Student: The target is a DUF4157 domain-containing protein.

Target sequence: MLDQEIVNFLISWINENTIYREVLLNLEIIDLELEELQFKACKGRCPILAFFFPPNIIYIAKLNFENICNQSILLHEIIHVFQYQSGNEMQNVFKEKEAYEIQNKFLINESLKNGYFEQLNVKKCRSIQSNVLK

Starting minibinder: HLTPALRALLEDFLAEVKIHRDIDDARGGPGPLTADEVSDVLVEELEKLAVKYKPQLNKDDDDFLGRFYAMLEDNPFTFQEVVEILEDILAQ

All structures and binding changes here are computed predictions, not measurements.

Binder A50, in helix 2, rests against target V93 and makes a backbone hydrogen bond to Q91. Does A50R make it bind better?

Tutor: No, predicted binding is far worse, and the mutant has no reliable docked position. Arginine is probably too long for so close an approach.

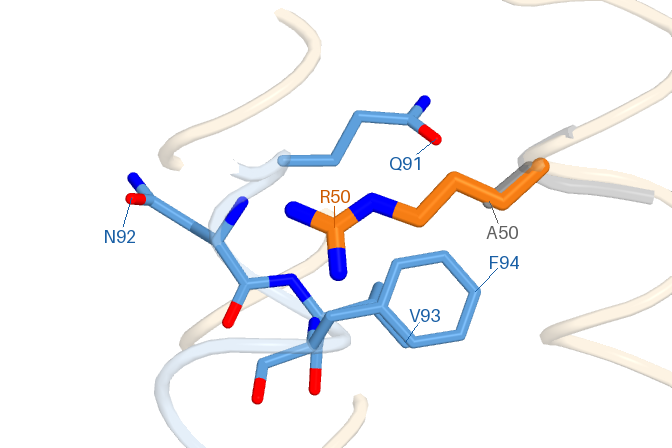
A50R overlaid on the earlier pose near target Q91, N92, V93 and F94, with the old side chain gray, the new orange and the target's residues blue. The close-ups each come from a single predicted structure, whose polar contacts are dashed; the text counts only contacts that most of the models share.

Student: Does A50Y with S39N and G66N improve or spoil binding? Binder S39 grazes target K123, while G66, in helix 3, skims target N92, V93 and E96.

Tutor: It is predicted to spoil it badly, leaving no clear pose. Bulk at position 50 may again be responsible, though the other mutations could contribute.

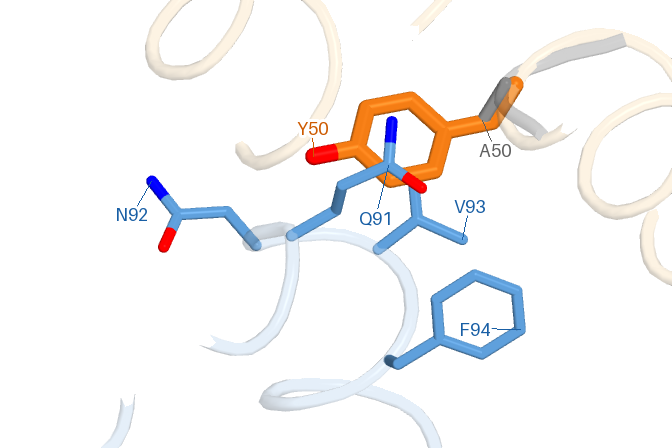
A50Y overlaid on the earlier pose near target Q91, N92, V93 and F94.

Student: Does changing that glycine alone, with G66P, strengthen or weaken the complex?

Tutor: It greatly weakens the modelled complex, and the placement becomes uncertain. Proline may distort helix 3 where it passes the target.

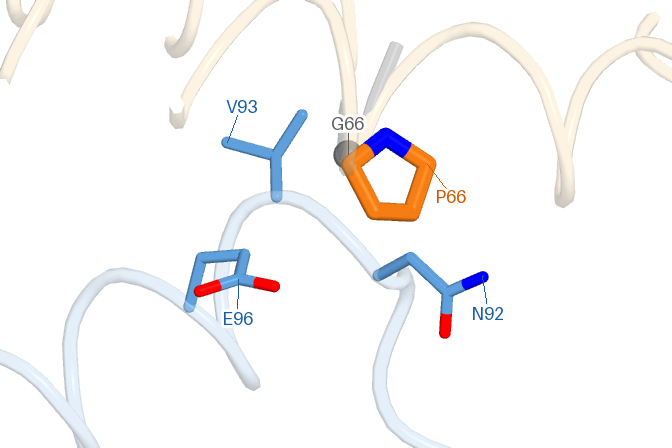
G66P overlaid on the earlier pose near target N92, V93 and E96.

Student: Binder loop residue L57 brushes target Q91, and binder L65 brushes target V93. Do L57F, L65E and G66A reduce affinity?

Tutor: Yes, predicted affinity falls sharply, with no dependable pose. A charge replacing leucine could disturb helix packing, but no mutation is isolated.

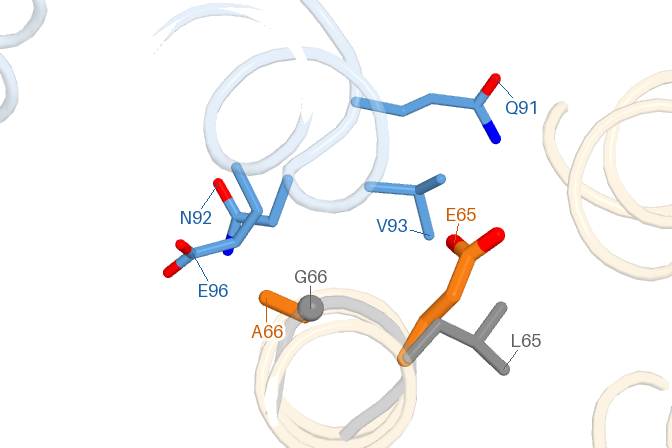
G66A and L65E overlaid on the earlier pose near target Q91, N92, V93 and E96.

Student: Binder D63 hydrogen-bonds to target N92, and binder D74 to target Y100 while touching R126. Do D63V, G66S and D74L make binding better?

Tutor: No, computed binding is far worse, without a convincing arrangement. Losing both aspartates' hydrogen bonds is a plausible cause. The starting design remains the baseline.

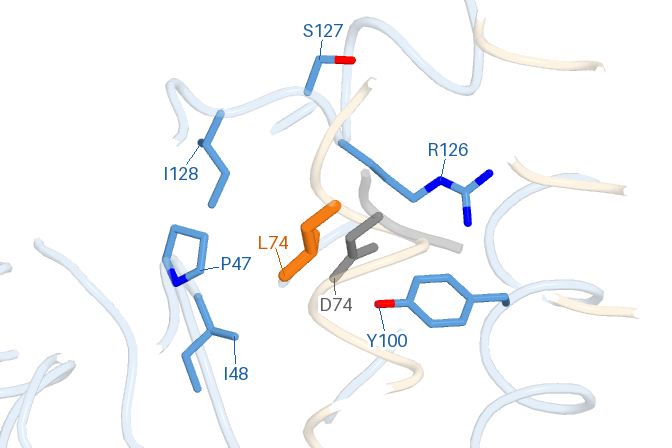
D74L with target P47, Y100 and R126 among the residues shown.

Student: Binder K54 lies against target Q91, and binder R67 has no lasting target contact. Do K54A and R67A improve or spoil binding?

Tutor: They are predicted to improve it, and both enter the baseline. A54 only grazes Q91. Elsewhere, target R126 gains a salt bridge from binder D36 and a backbone hydrogen bond from binder E73. Shedding positive charge may suit a site bearing lysines and arginine, though neither mutation can be credited alone.

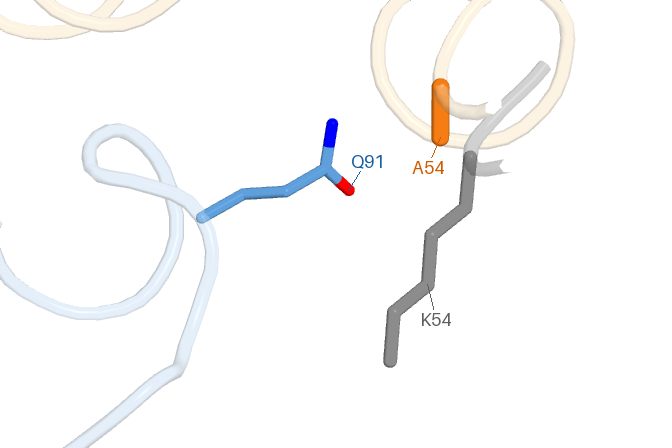
K54A beside target Q91.

Student: Binder E73 touches target Y100, pairs with K123 and bonds to R126. Binder E16 and K18, in helix 1, make no steady contact. Do E16A, K18R and E73M strengthen or weaken the complex?

Tutor: They strengthen the predicted complex, and all are kept. M73 loses the salt bridge but retains the Y100 contact and backbone bond to R126. Methionine may suit the aromatic ring better, although the helix 1 mutations could also matter.

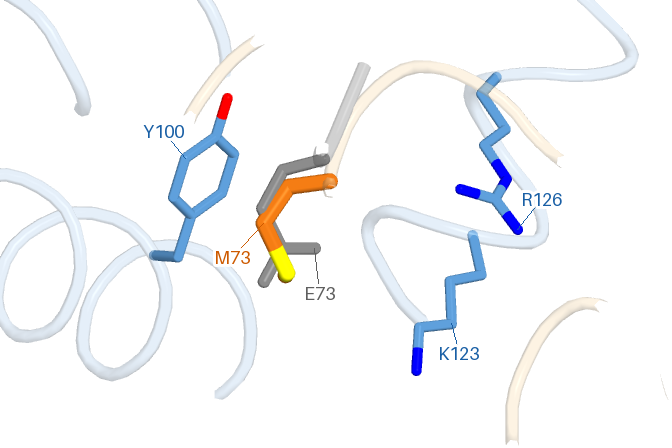
E73M beside target Y100, K123 and R126.

Student: Do A54S, D63N and M73F reduce affinity? These positions meet target Q91, N92 and the Y100 area, respectively.

Tutor: No, predicted affinity seems about steady, so the baseline stays. S54 still grazes Q91, N63 still bonds to N92, and F73 keeps methionine's contacts while reaching target V122. Binder D74 also settles against Y100. The replacements seem to do much the same jobs.

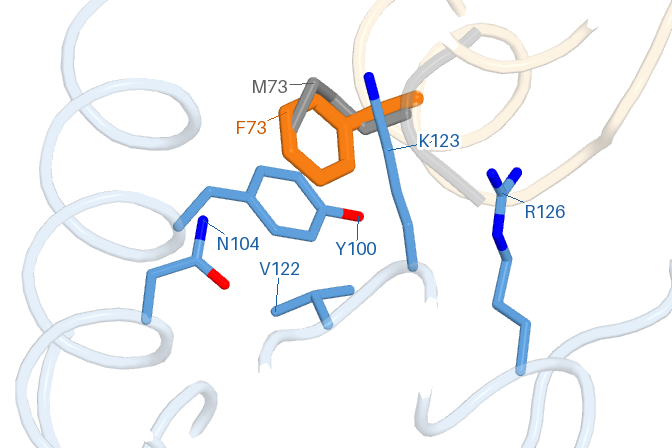
M73F beside target Y100, N104, V122, K123 and R126.

Student: Binder Y69 lies across target V93, E96, K97 and Y100. Does Y69I make binding better?

Tutor: No, it is predicted to bind far worse. I69 reaches only V93 and E96, and despite new contacts elsewhere, binder D36 loses target K123 and R126. Isoleucine seems too short to span this helical surface.

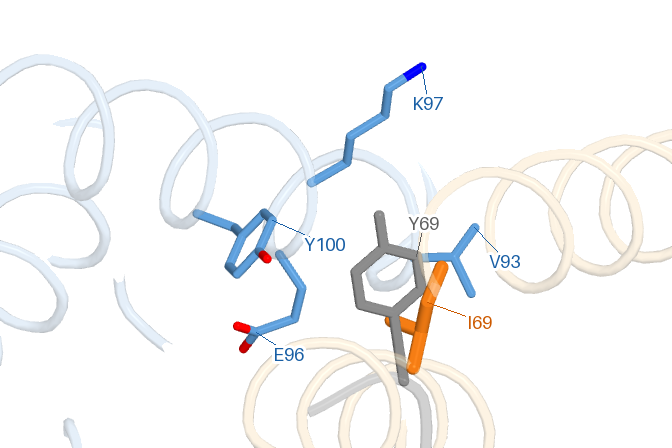
Y69I beside target V93, E96, K97 and Y100.

Student: Binder D36 contacts target K123, including through a backbone bond, and salt-bridges R126. Binder G66 only skims the target. Do D36F and G66Q improve or spoil binding?

Tutor: They spoil it in the prediction. Q66 gains hydrogen bonds to target N92 and E96, but F36 merely leans on K123. The aspartate's lost interactions may outweigh the gains.

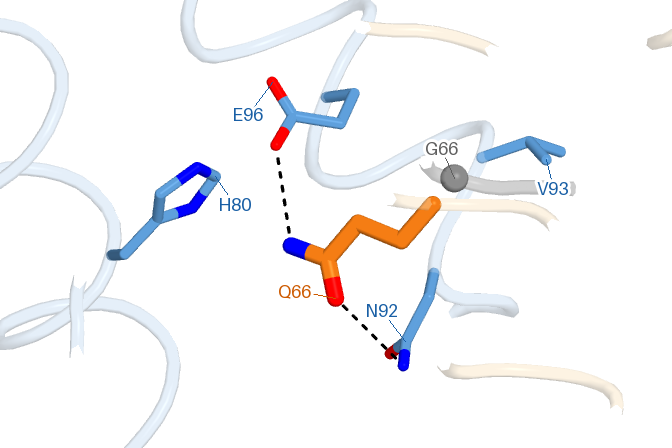
G66Q beside target H80, N92, V93 and E96.

Student: Binder A54 and L65 lightly touch target Q91 and V93, respectively. Do A54L and L65F strengthen or weaken the complex?

Tutor: They weaken the modelled complex greatly, and no trustworthy pose emerges. Either larger side chain might crowd this end of the interface.

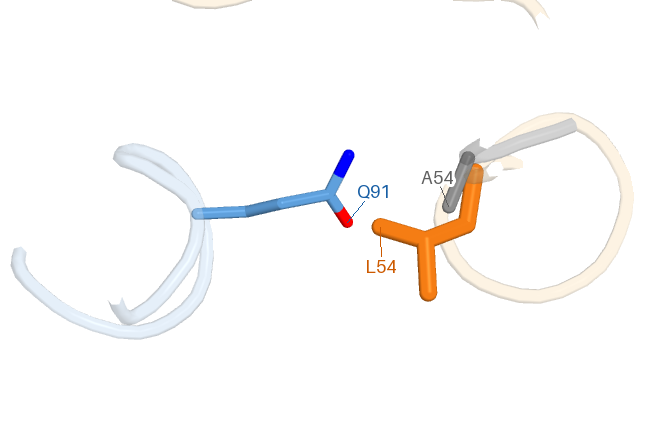
A54L beside target Q91.

Student: Does Y69Q, replacing the ring that spans target V93 to Y100, reduce affinity?

Tutor: Yes, expected affinity drops steeply. Q69 touches V93 and bonds to its backbone, but loses tyrosine's other partners. Binder D36 also loses its bridge to target R126, and binder D74 its bond to Y100. A new hydrogen bond apparently cannot replace the ring's coverage.

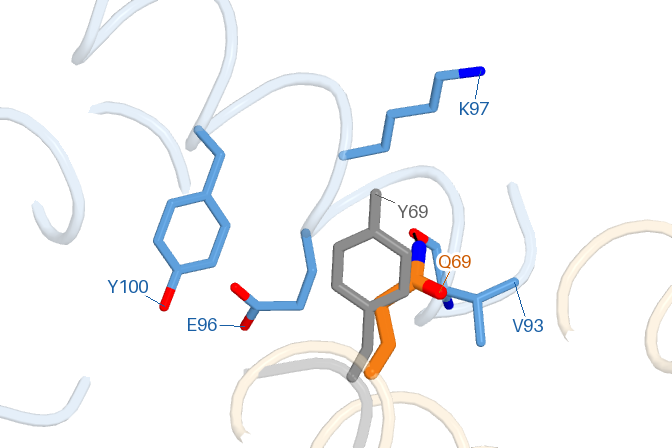
Y69Q beside target V93, E96, K97 and Y100.

Student: Binder L72, in helix 3, hardly reaches target R126. Does L72I make binding better?

Tutor: Yes, predicted binding goes up, and L72I joins the baseline. I72 makes a backbone hydrogen bond to R126. Its side chain cannot form that bond, so the different branching probably helps by adjusting the local fit.

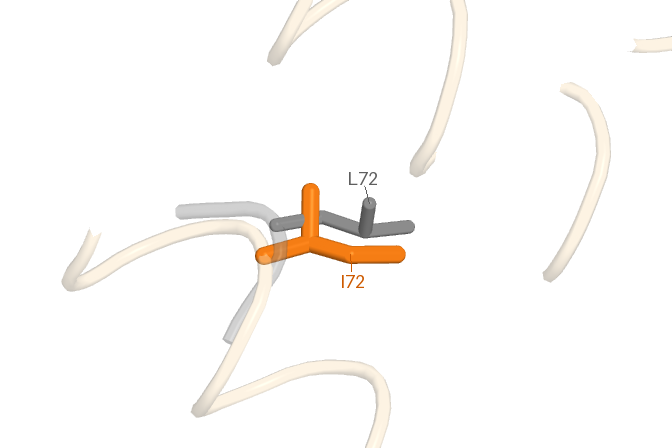
L72I, with no target residue close enough to be drawn.

Student: Near binder G66 and Y69, which face target V93 and E96, binder A70 makes a backbone bond to target Y100. Do G66A, Y69L and A70S improve or spoil binding?

Tutor: They are predicted to spoil it badly. A66 touches target N92, L69 keeps all of tyrosine's partners, and S70 bonds to E96 and touches Y100. However, binder A35 and D36 lose their links to target R126. Reaching the same neighbours may not mean fitting as well, though leucine cannot be blamed alone.

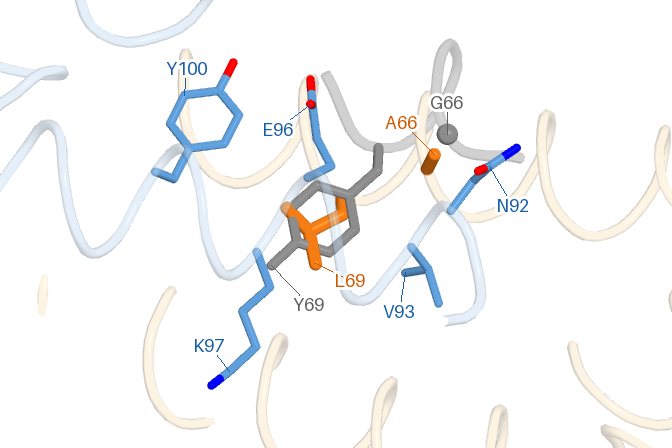
Y69L and G66A beside target N92, V93, E96, K97 and Y100.

Student: Binder V51 and M73 rest on target F94 and Y100, respectively, and binder N75 makes a backbone bond to target R126. Do V51A, M73E and N75I strengthen or weaken the complex?

Tutor: They greatly weaken the computed complex. A51 only brushes F94 and Q91, and I75 loses steady contact. E73 salt-bridges target K123 and R126, but the backbone bonds from binder positions 35, 36, 73 and 75 disappear. Charge pairing seemingly cannot offset those losses and the thinner packing.

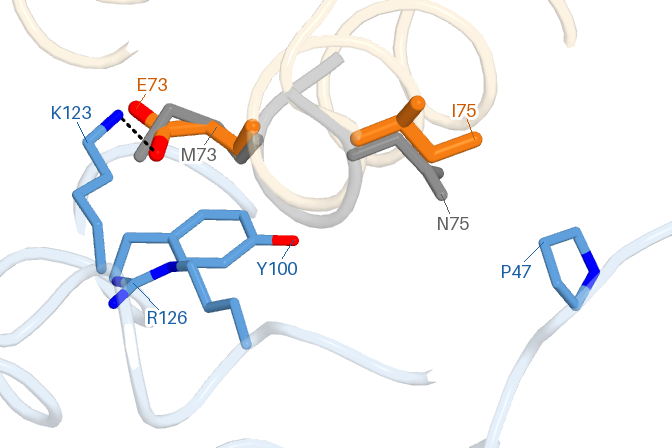
M73E and N75I beside target P47, Y100, K123 and R126.

Student: Does L65Y alone, at the leucine grazing target V93, reduce affinity?

Tutor: Yes, predicted affinity falls a long way. Y65 meets V93 more fully, but binder A35, D36 and E47 lose interactions with target R126, K123 and F94, respectively. The ring may wedge the binder out of position.

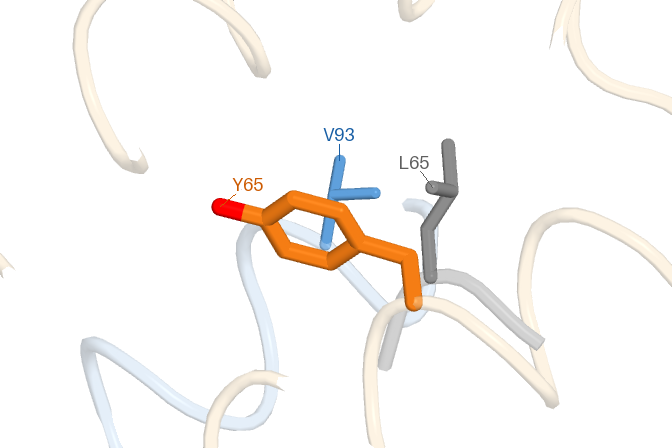
L65Y beside target V93.

Student: Binder S39 now hydrogen-bonds to target R126, and binder D40 salt-bridges target K123. Do S39H and D40N make binding better?

Tutor: No, modelled binding is worse. H39 lies against K123, which N40 scarcely reaches. Binder D36 trades its earlier K123 contacts for a salt bridge, and binder A35 loses its R126 bond. This positive patch probably prefers the small hydroxyl and the acid.

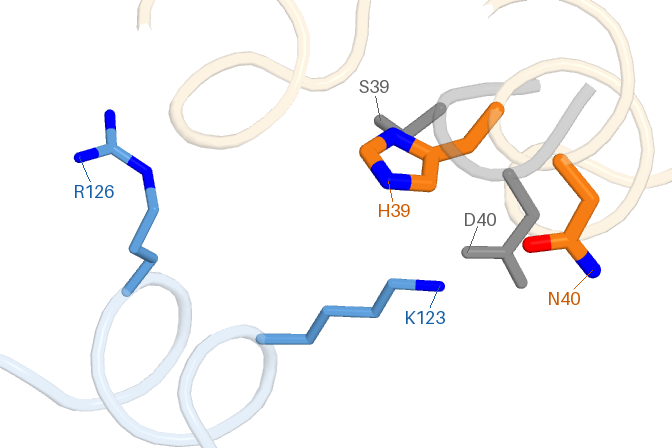
S39H and D40N beside target K123 and R126.

Student: Which design comes out best?

Tutor: The baseline carrying E16A, K18R, K54A, R67A, L72I and E73M, predicted to bind far better than the start.

Final sequence: HLTPALRALLEDFLAAVRIHRDIDDARGGPGPLTADEVSDVLVEELEKLAVKYAPQLNKDDDDFLGAFYAMIMDNPFTFQEVVEILEDILAQ

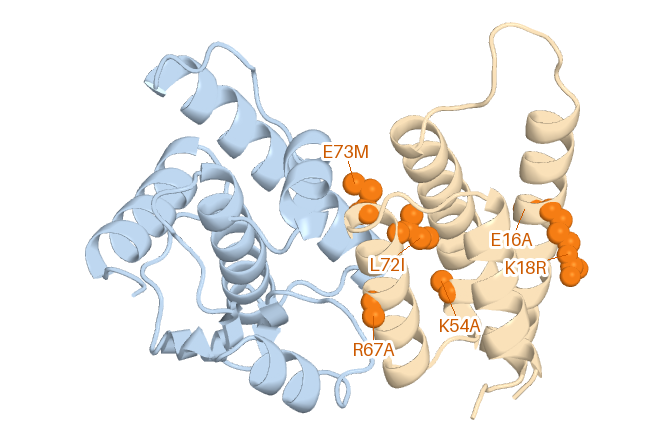
The final complex, with the target pale blue, the binder pale orange and side chains that differ from the start as orange spheres.

Student: What does this target want from a binder?

Tutor: The predictions favor tyrosine at binder position 69, spanning target V93, E96, K97 and Y100, with alanine at 50, leucine at 65 and isoleucine at 72. Single mutations support those choices.

Combined mutants suggest, less firmly, keeping binder D36, S39 and D40 against target K123 and R126, valine at 51 against target F94, and methionine or phenylalanine at 73 beside Y100. They also favor a small residue at 54 and hydrogen-bonding side chains at 63 and 74. Binder E47 pairs with target K97, and binder D62 bonds to target N92, though neither is varied.

The predictions argue against bulk at binder positions 50 and 65, proline at 66, smaller replacements for Y69, and new contacts that cost the hydrogen bonds around target R126.